# Tuning a nanobody against a Streptomyces thioredoxin domain protein

A lone histidine, flanked by an arginine on one side and two leucines and a valine on the other, marks a helical site on the target, a thioredoxin domain-containing protein from Streptomyces. The structures and binding effects described here were computed, and none was measured.

Target: MNDAAVSGSPAPSNSVRPQLDVWCDLQCPDCTAALADVRALRERYGDRLDIQLRHFPLEKHKHAYAAAQAAEEAAVQGRAWPYVEAVLARTEELGTHGEKLLLDVAGELALDAEELDTALIDGRHLLVVDADQAEGKAIGVTGTPTYVIGSERLDGGKSQEGLRARIEEIADRLLAGQG

Starting nanobody: QVQLVESGGGLVQAGDSLRLSCAASGRTSSIAAMAWFRQAPGKEREFVAAILWSNVRTYYADSVRGRFTISKDNAKNTVNLRMNSLKSEDTAIYYCAAMTYGSRGVLRDRDAYIYWGQGTQVTVSS

Computed backbone of the complex, before any changes:
């Protein structure tokens, strides 16, 4: 996910802070739960935790690759968070309506839907989606959502309560070791 | 036609921190991503970290994840690498590299990068 638009752009920083990567497929309904975790973690840690939402379109999800590109275009237009949340709230519609849903969400959020459609056609965001997917594969991501923090990769298919608590435990340890 | 100049290398002790900087000049509008690679004596140039130019997406080699942070300043056309908890294994010449739009290359693949700096030496003594 483009941090400039989803988590609010973090200010450039000279300090080291732990990074949480959240690997998501925008057609995956389990990734809606990941957004709730991201919101809670952002509220708890603020700028002390660098949360990055990473694209991992699964091959079984016919429209996930287009949805990732659309989210990147929404980020260029300043509305990545609202866009991703809206698409993840409607994964069944994405599965049945494809790009029509992506354009409808753009219109509902008052984005330039014609420019977003053009971006899907001309492939301007392919590099970022391909780069995220390749990175996920290289570090062992096989499903979504998957969280990576420090040296740990955590499968997000389990209870959100237990998973968030584990992420917090790791984040707290990393922050204590820096300070 | 992009020129890249690294700075900030030096000799440090294990556990120390160091900050590298890379300044890009010339036709910088063509830059799609910037990366750091490193080369220890007798070894191949290996990927360290990359950042996309149009957003803040970052990518790291496993050996540096959690210790190194790549960042950029688009207005100054610079990319930085903050290296914490340095180990003797981090000793290498560090190279800044740039990839242009239209590349299909994987960001970890040195062959995807067209422009390269001359390198800056980082030496970590134990």
């Amino acid at each position: 996910m483009n941090d400039a638009a989803v988590s609010g752009s973090p200010a450039p920083s000279n300090s080291v802070r732990p990074q949480l990567d959240v690997w998501c497929d925008l057609q995956c309904p389990d990734c809606t739960a990941a957004l709730a975790d991201v919101r809670a973690l952002r509220e708890r840690y603020g700028d002390r935790l660098d949360i990055q939402l990473r694209h991992f379109p699964l091959e079984k999800h016919k429209h996930a690759y287009a949805a990732a590109q659309a989210a990147e275009e929404a980020a260029v237009q300043g509305r990545a968070w609202p866009y991703v949340e809206a698409v993840l709230a409607r994964t069944e519609e994405l599965g049945t309506h494809g790009e029509k849903l992506l354009l409808d969400v753009a219109g509902e959020l008052a984005l330039d839907a014609e420019e977003l459609d053009t971006a899907l056609i001309d492939g301007r965001h392919l590099l970022v989606v391909d780069a995220d997917q390749a990175e996920g594969k290289a570090i062992g991501v096989t499903g979504t959502p998957t969280y990576v923090i420090g040296s740990e990769r955590l499968d997000g298919g389990k209870s959100q309560e237990g998973l968030r608590a584990r992420i917090e435990e790791i984040a707290d340890r990393l922050l204590a070791g820096q300070g | 036609q992009v020129q890249l100049v690294e700075s900030g290398g030096g000799l440090v002790q294990a556990g120390d921190s160091l900050r590298l900087s890379c300044a890009a000049s010339g036709r910088t509008s063509s830059i799609a991503a910037m990366a750091w690679f490193r080369q220890a004596p007798g070894k191949e140039r290996e990927f360290v970290a990359a950042i996309l130019w149009s957003n803040v997406r970052t990518y790291y080699a496993d050996s540096v994840r959690g210790r190194f942070t790549i960042s950029k300043d688009n207005a100054k056309n610079t990319v930085n690498l903050r290296m914490n908890s340095l180990k003797s294994e981090d000793t290498a010449i560090y190279y800044c590299a740039a990839m242009t739009y239209g590349s299909r290359g994987v960001l970890r693949d040195r062959d995807a990068y067209i422009y390269w700096g001359q390198g800056t030496q980082v030496t970590v003594s134990s």

Numbering runs sequentially along each chain rather than following an antibody scheme. Every mutation was made in the nanobody and judged against the baseline, the best design up to that point.

## Glycine in place of Ala32, alanine in place of Val106

The prediction for this pair was a probably neutral change. It trimmed side chains in CDR1 and CDR3, but neither the start nor the mutant had a reliable docking position. The start remained the baseline.

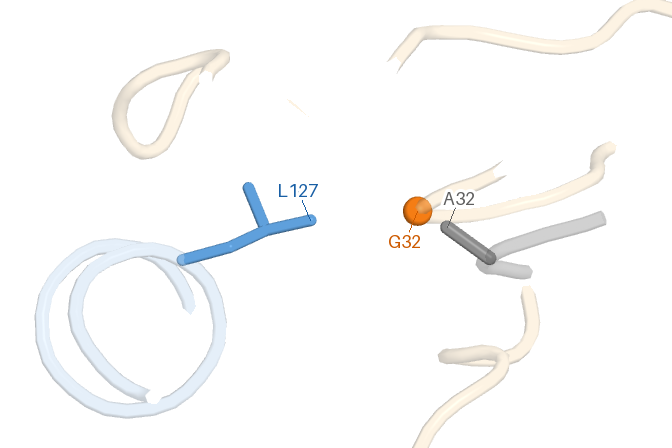
Glycine in place of Ala32 with target Leu127; close-ups show old side chains in gray, new ones in orange and target residues in blue. The close-ups each come from a single predicted structure, whose polar contacts are dashed; the text follows the consensus of the predictions, so the two can differ.

## Valine in place of Ala32, glutamate in place of Arg57, serine in place of Thr58

These mutations were expected to lower affinity. They enlarged a CDR1 residue, reversed a CDR2 charge and trimmed its neighbor. With no dependable model of the complex, the cause stayed unclear.

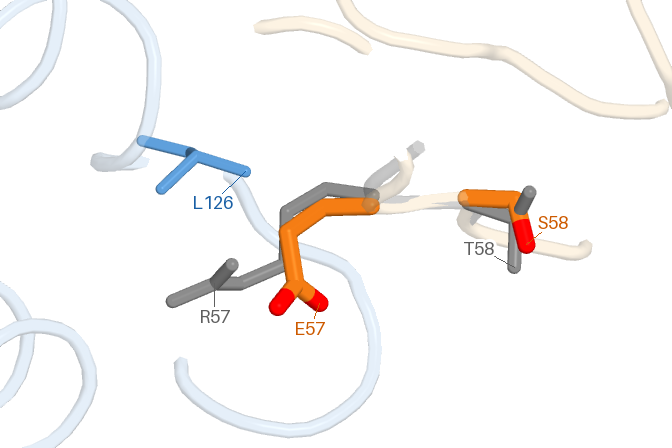
Glutamate in place of Arg57 and serine in place of Thr58, with target Leu126.

## Valine in place of Ala32, histidine in place of Arg57, tyrosine in place of Thr58

This mutant, with two new rings in CDR2, was predicted to bind less strongly than the baseline. Like the previous one, it added Val32 and removed Arg57, but its placement was too uncertain to implicate either.

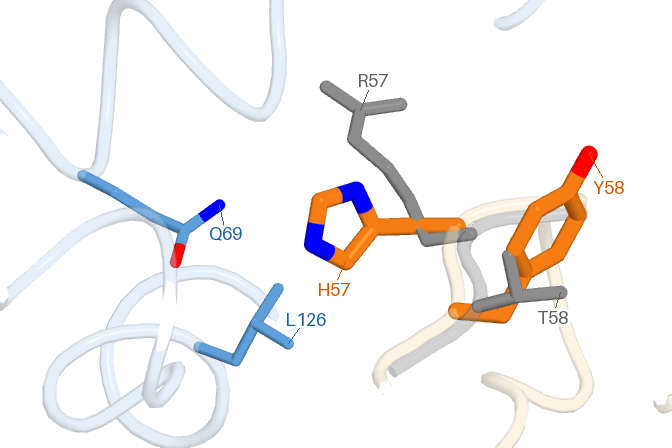
Histidine in place of Arg57 and tyrosine in place of Thr58, with target Gln69 and Leu126.

## Alanine in place of Val106

Alone, this mutation gave a predicted loss of affinity, with no trustworthy contacts to explain it. Since the earlier pairing with Gly32 was neutral, the glycine may have offset the cost.

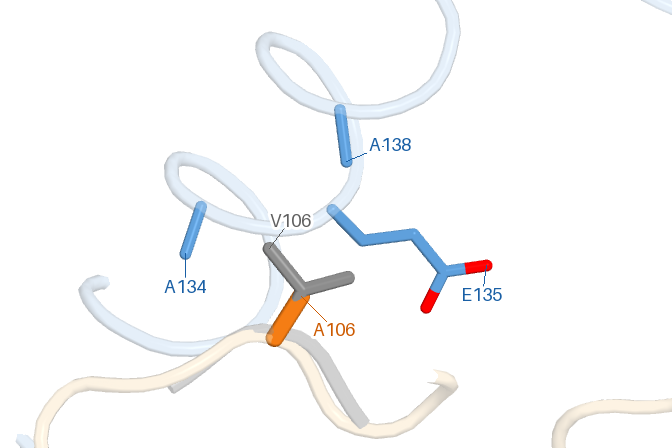
Alanine in place of Val106, with target Ala134, Glu135 and Ala138.

## Glycine in place of Ala32, isoleucine in place of Leu52, leucine in place of Met99

This mutant looked like a better binder in the model and became the baseline. A defined interface appeared: Ile52 in CDR2 rested against target Leu127 and Val128, Leu99 in CDR3 met the same leucine, and Gly32 grazed it. Branched aliphatic side chains plausibly suited this greasy patch, although no single mutation could be credited.

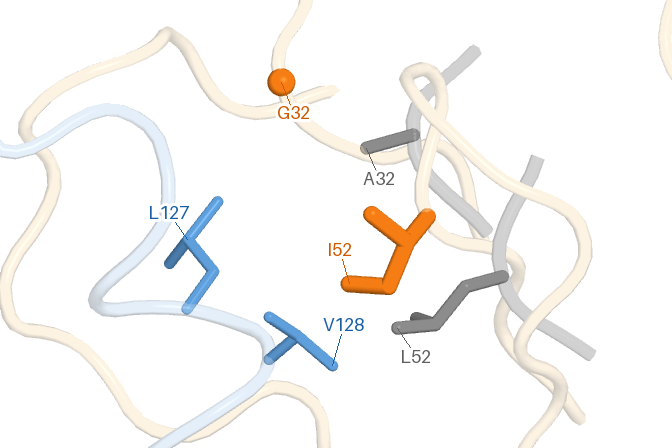
Isoleucine in place of Leu52 and glycine in place of Ala32, with target Leu127 and Val128.

## Proline in place of Gly102, tyrosine in place of Arg108

The predicted verdict was a probably much worse binder. Arg108 in CDR3 had formed a salt bridge with target Glu135, which uncharged tyrosine could not replace. Gly102 had no consistent target contact, but proline may have constrained the loop. The docking became uncertain.

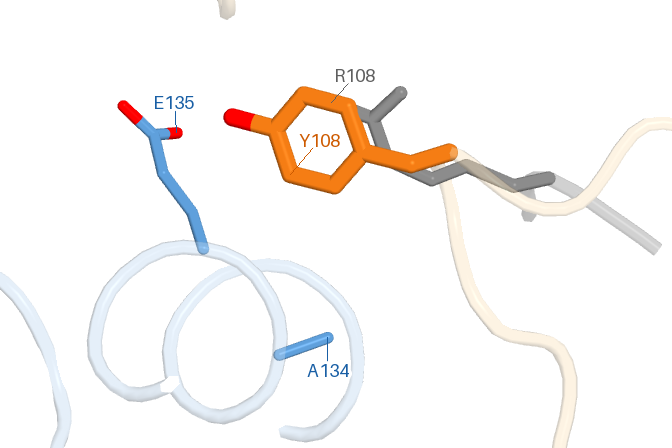
Tyrosine in place of Arg108, with target Ala134 and Glu135.

## Serine in place of Gly102, tyrosine in place of Arg108

This pair was expected to lower affinity, and it too left the docking unresolved. The smaller drop suggested that serine was easier to accommodate than proline. Losing the bridge to target Glu135 was a plausible shared cost, though Gly102 disappeared both times too.

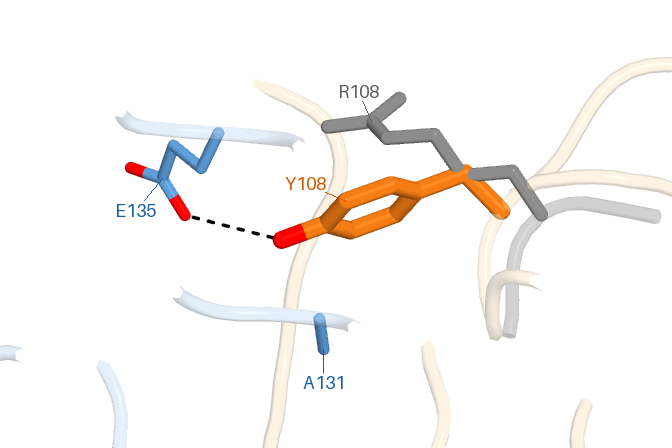
Tyrosine in place of Arg108, with target Ala131 and Glu135.

## Tyrosine in place of Ser54, leucine in place of Arg104, tryptophan in place of Leu107

Modelled binding was far weaker than the baseline's. Ser54 in CDR2 had brushed target Val76 and His125, while in CDR3 Arg104 had leaned on target Leu126 and Leu107 on target Ala131. The mutant had no clear placement; two large rings and a lost charge may have been too disruptive.

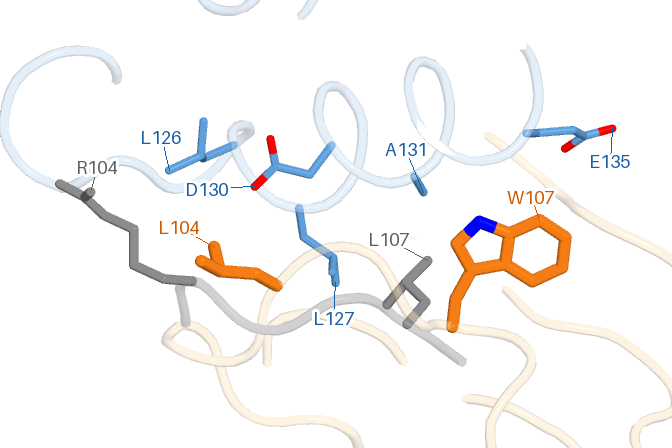
Leucine in place of Arg104 and tryptophan in place of Leu107, with target Leu126, Leu127, Asp130, Ala131 and Glu135.

## Aspartate in place of Leu107

The result was a predicted affinity loss. Leucine had covered target Ala131, and the aspartate mutant could not be docked reliably. Trading a hydrophobic contact for a charge on an acidic helix may have been costly in this particular baseline.

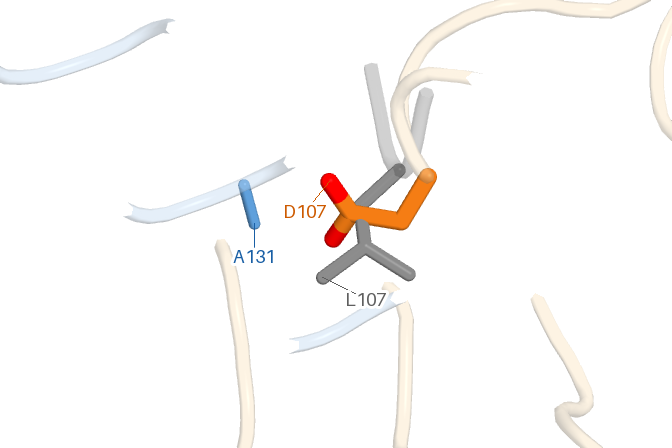
Aspartate in place of Leu107, with target Ala131.

## Phenylalanine in place of Arg104

This looked like a worse binder in the model, with no settled orientation. Arginine had lain against target Leu126, yet a hydrophobic ring was no substitute. Its flexibility or its charge, near target Asp130, may have mattered.

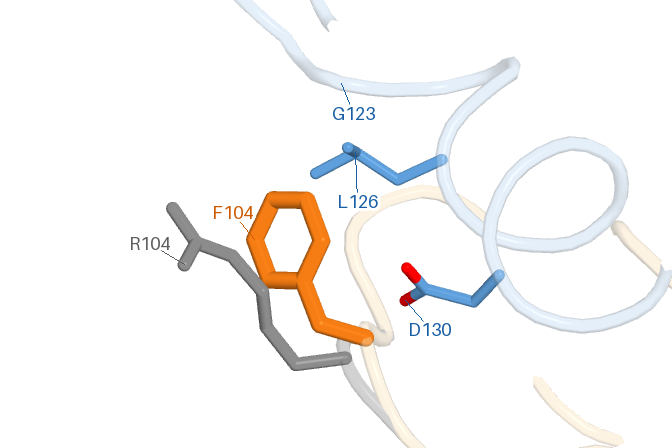
Phenylalanine in place of Arg104, with target Gly123, Leu126 and Asp130.

## Isoleucine in place of Ser54

The prediction was a probably much better binder, and this became the baseline. Where serine had only skimmed target Val76 and His125, isoleucine nestled against target Arg124 and His125. The binder's Asn55 gained a hydrogen bond to that histidine and contact with target Val128, and its Arg57 reached target Met1. The larger, branched side chain probably filled space and steadied CDR2.

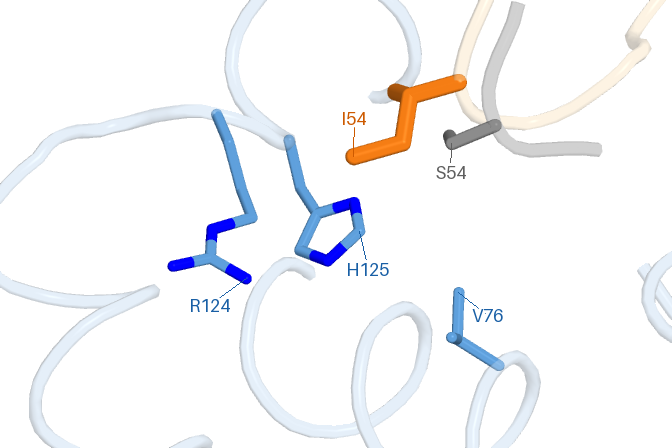
Isoleucine in place of Ser54, with target Val76, Arg124 and His125.

## Aspartate in place of Leu107, aspartate in place of Ala112

Together these CDR3 mutations were expected to raise affinity, and both were kept. Asp107 retained leucine's contact with target Ala131, while position 112 made no lasting target contact before or after. The nanobody shifted: its Ile52 reached target Ala131, its Tyr59 met target Asp132, and its Arg104 hydrogen-bonded to target Tyr65. Its Arg57 lost a salt bridge to target Asp132.

Asp107 alone had scored worse earlier, so the difference presumably came from Ile54, Asp112 or both.

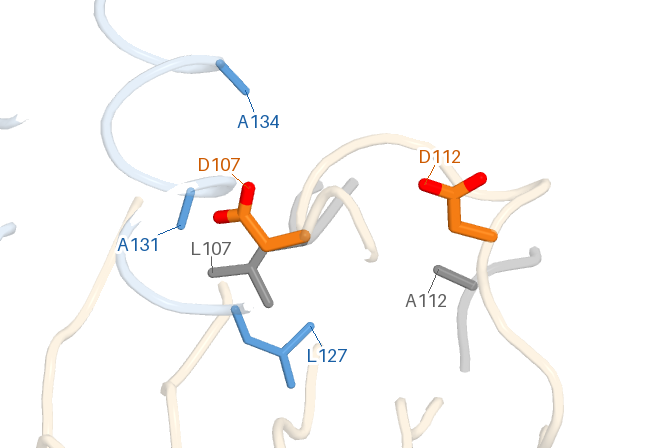
Aspartates in place of Leu107 and Ala112, with target Leu127, Ala131 and Ala134.

## Glycine in place of Asn55, leucine in place of Asp107

This mutant was predicted to bind far less strongly than the baseline. Asn55 had hydrogen-bonded to target Glu72 and His125 and touched target Val128; glycine merely grazed target Val76. The restored leucine still met target Ala131.

The nanobody moved, losing contacts from its Ile52, Tyr59 and Tyr101. Its Arg57 regained target Asp132 but approached the like charge of target Arg54. Losing the asparagine's amide was a likely contributor, though it was not tested alone.

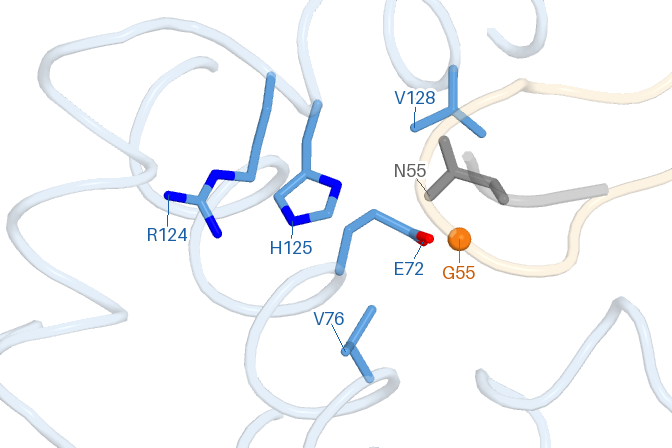
Glycine in place of Asn55, with target Glu72, Val76, Arg124, His125 and Val128.

## Serine in place of Gly32, leucine in place of Ile52

The outcome was a large predicted affinity loss. Serine, like glycine, only brushed target Leu127. Leu52 kept target Leu127 and Val128 but missed Ala131. As the nanobody shifted, its Tyr59 lost target Asp132, and its Arg57 traded target Glu72 for Asp132, again nearing target Arg54. Either altered branching or added bulk could have disturbed the fit.

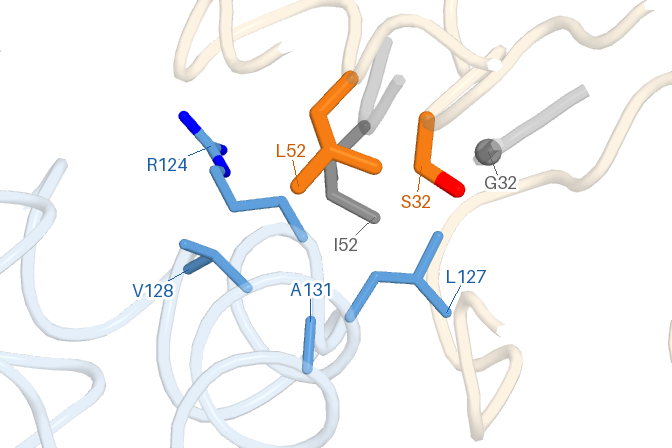
Leucine in place of Ile52 and serine in place of Gly32, with target Arg124, Leu127, Val128 and Ala131.

## Leucine in place of Ile54, glutamate in place of Tyr59

In the model this looked like a much worse binder, without a credible docking position. Ile54 had rested on target Arg124. Tyr59, also in CDR2, had covered target Ala131 and Asp132 and hydrogen-bonded to the latter. Glutamate would probably repel that aspartate, but the leucine's share of the loss was unknown.

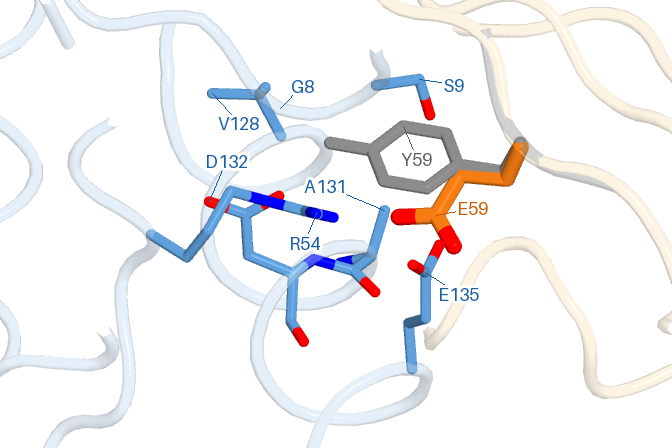
Glutamate in place of Tyr59, with target Gly8, Ser9, Arg54, Val128, Ala131, Asp132 and Glu135.

## What this target wants from a binder

The best design carried Gly32, Ile52, Ile54, Leu99, Asp107 and Asp112. It was predicted to bind far better than the start, through a confidently modelled interface.

Final nanobody: QVQLVESGGGLVQAGDSLRLSCAASGRTSSIGAMAWFRQAPGKEREFVAAIIWINVRTYYADSVRGRFTISKDNAKNTVNLRMNSLKSEDTAIYYCAALTYGSRGVDRDRDDYIYWGQGTQVTVSS

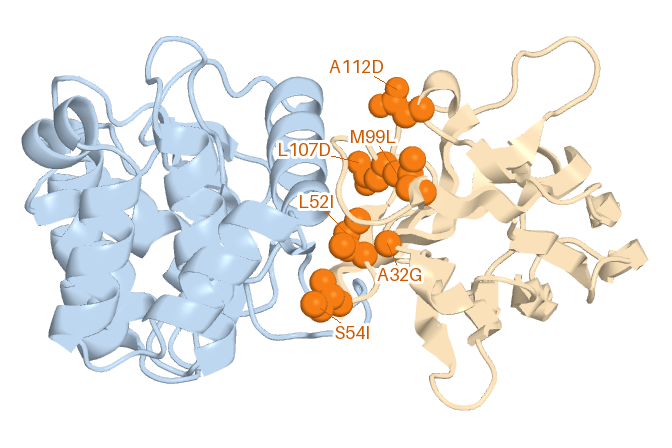
The final complex, with the target in pale blue, the binder in pale orange and side chains that differ from the start as orange spheres.

The predictions favored branched hydrophobic side chains at the center: Ile52 over target Leu127, Val128 and Ala131, Leu99 on target Leu127, and Ile54 alongside Tyr101 on target Arg124. Only Ile54 was shown to help on its own.

Around that core, they favored hydrogen-bond donors and positive charges facing the target's acids. Asn55 met target Glu72 and His125, and Tyr59 met target Asp132. Arg57, Arg104 and Arg108 bridged to target Glu72, Asp130 and Glu135, respectively, with the backbone of Gly105 also bonding to target Asp130.

The predictions argued against replacing those polar side chains, putting proline at binder position 102, or swapping Ile52 or Ile54 for leucine, although most of that evidence came from combined mutations. Asp107 was favored only in the company of Ile54 and Asp112.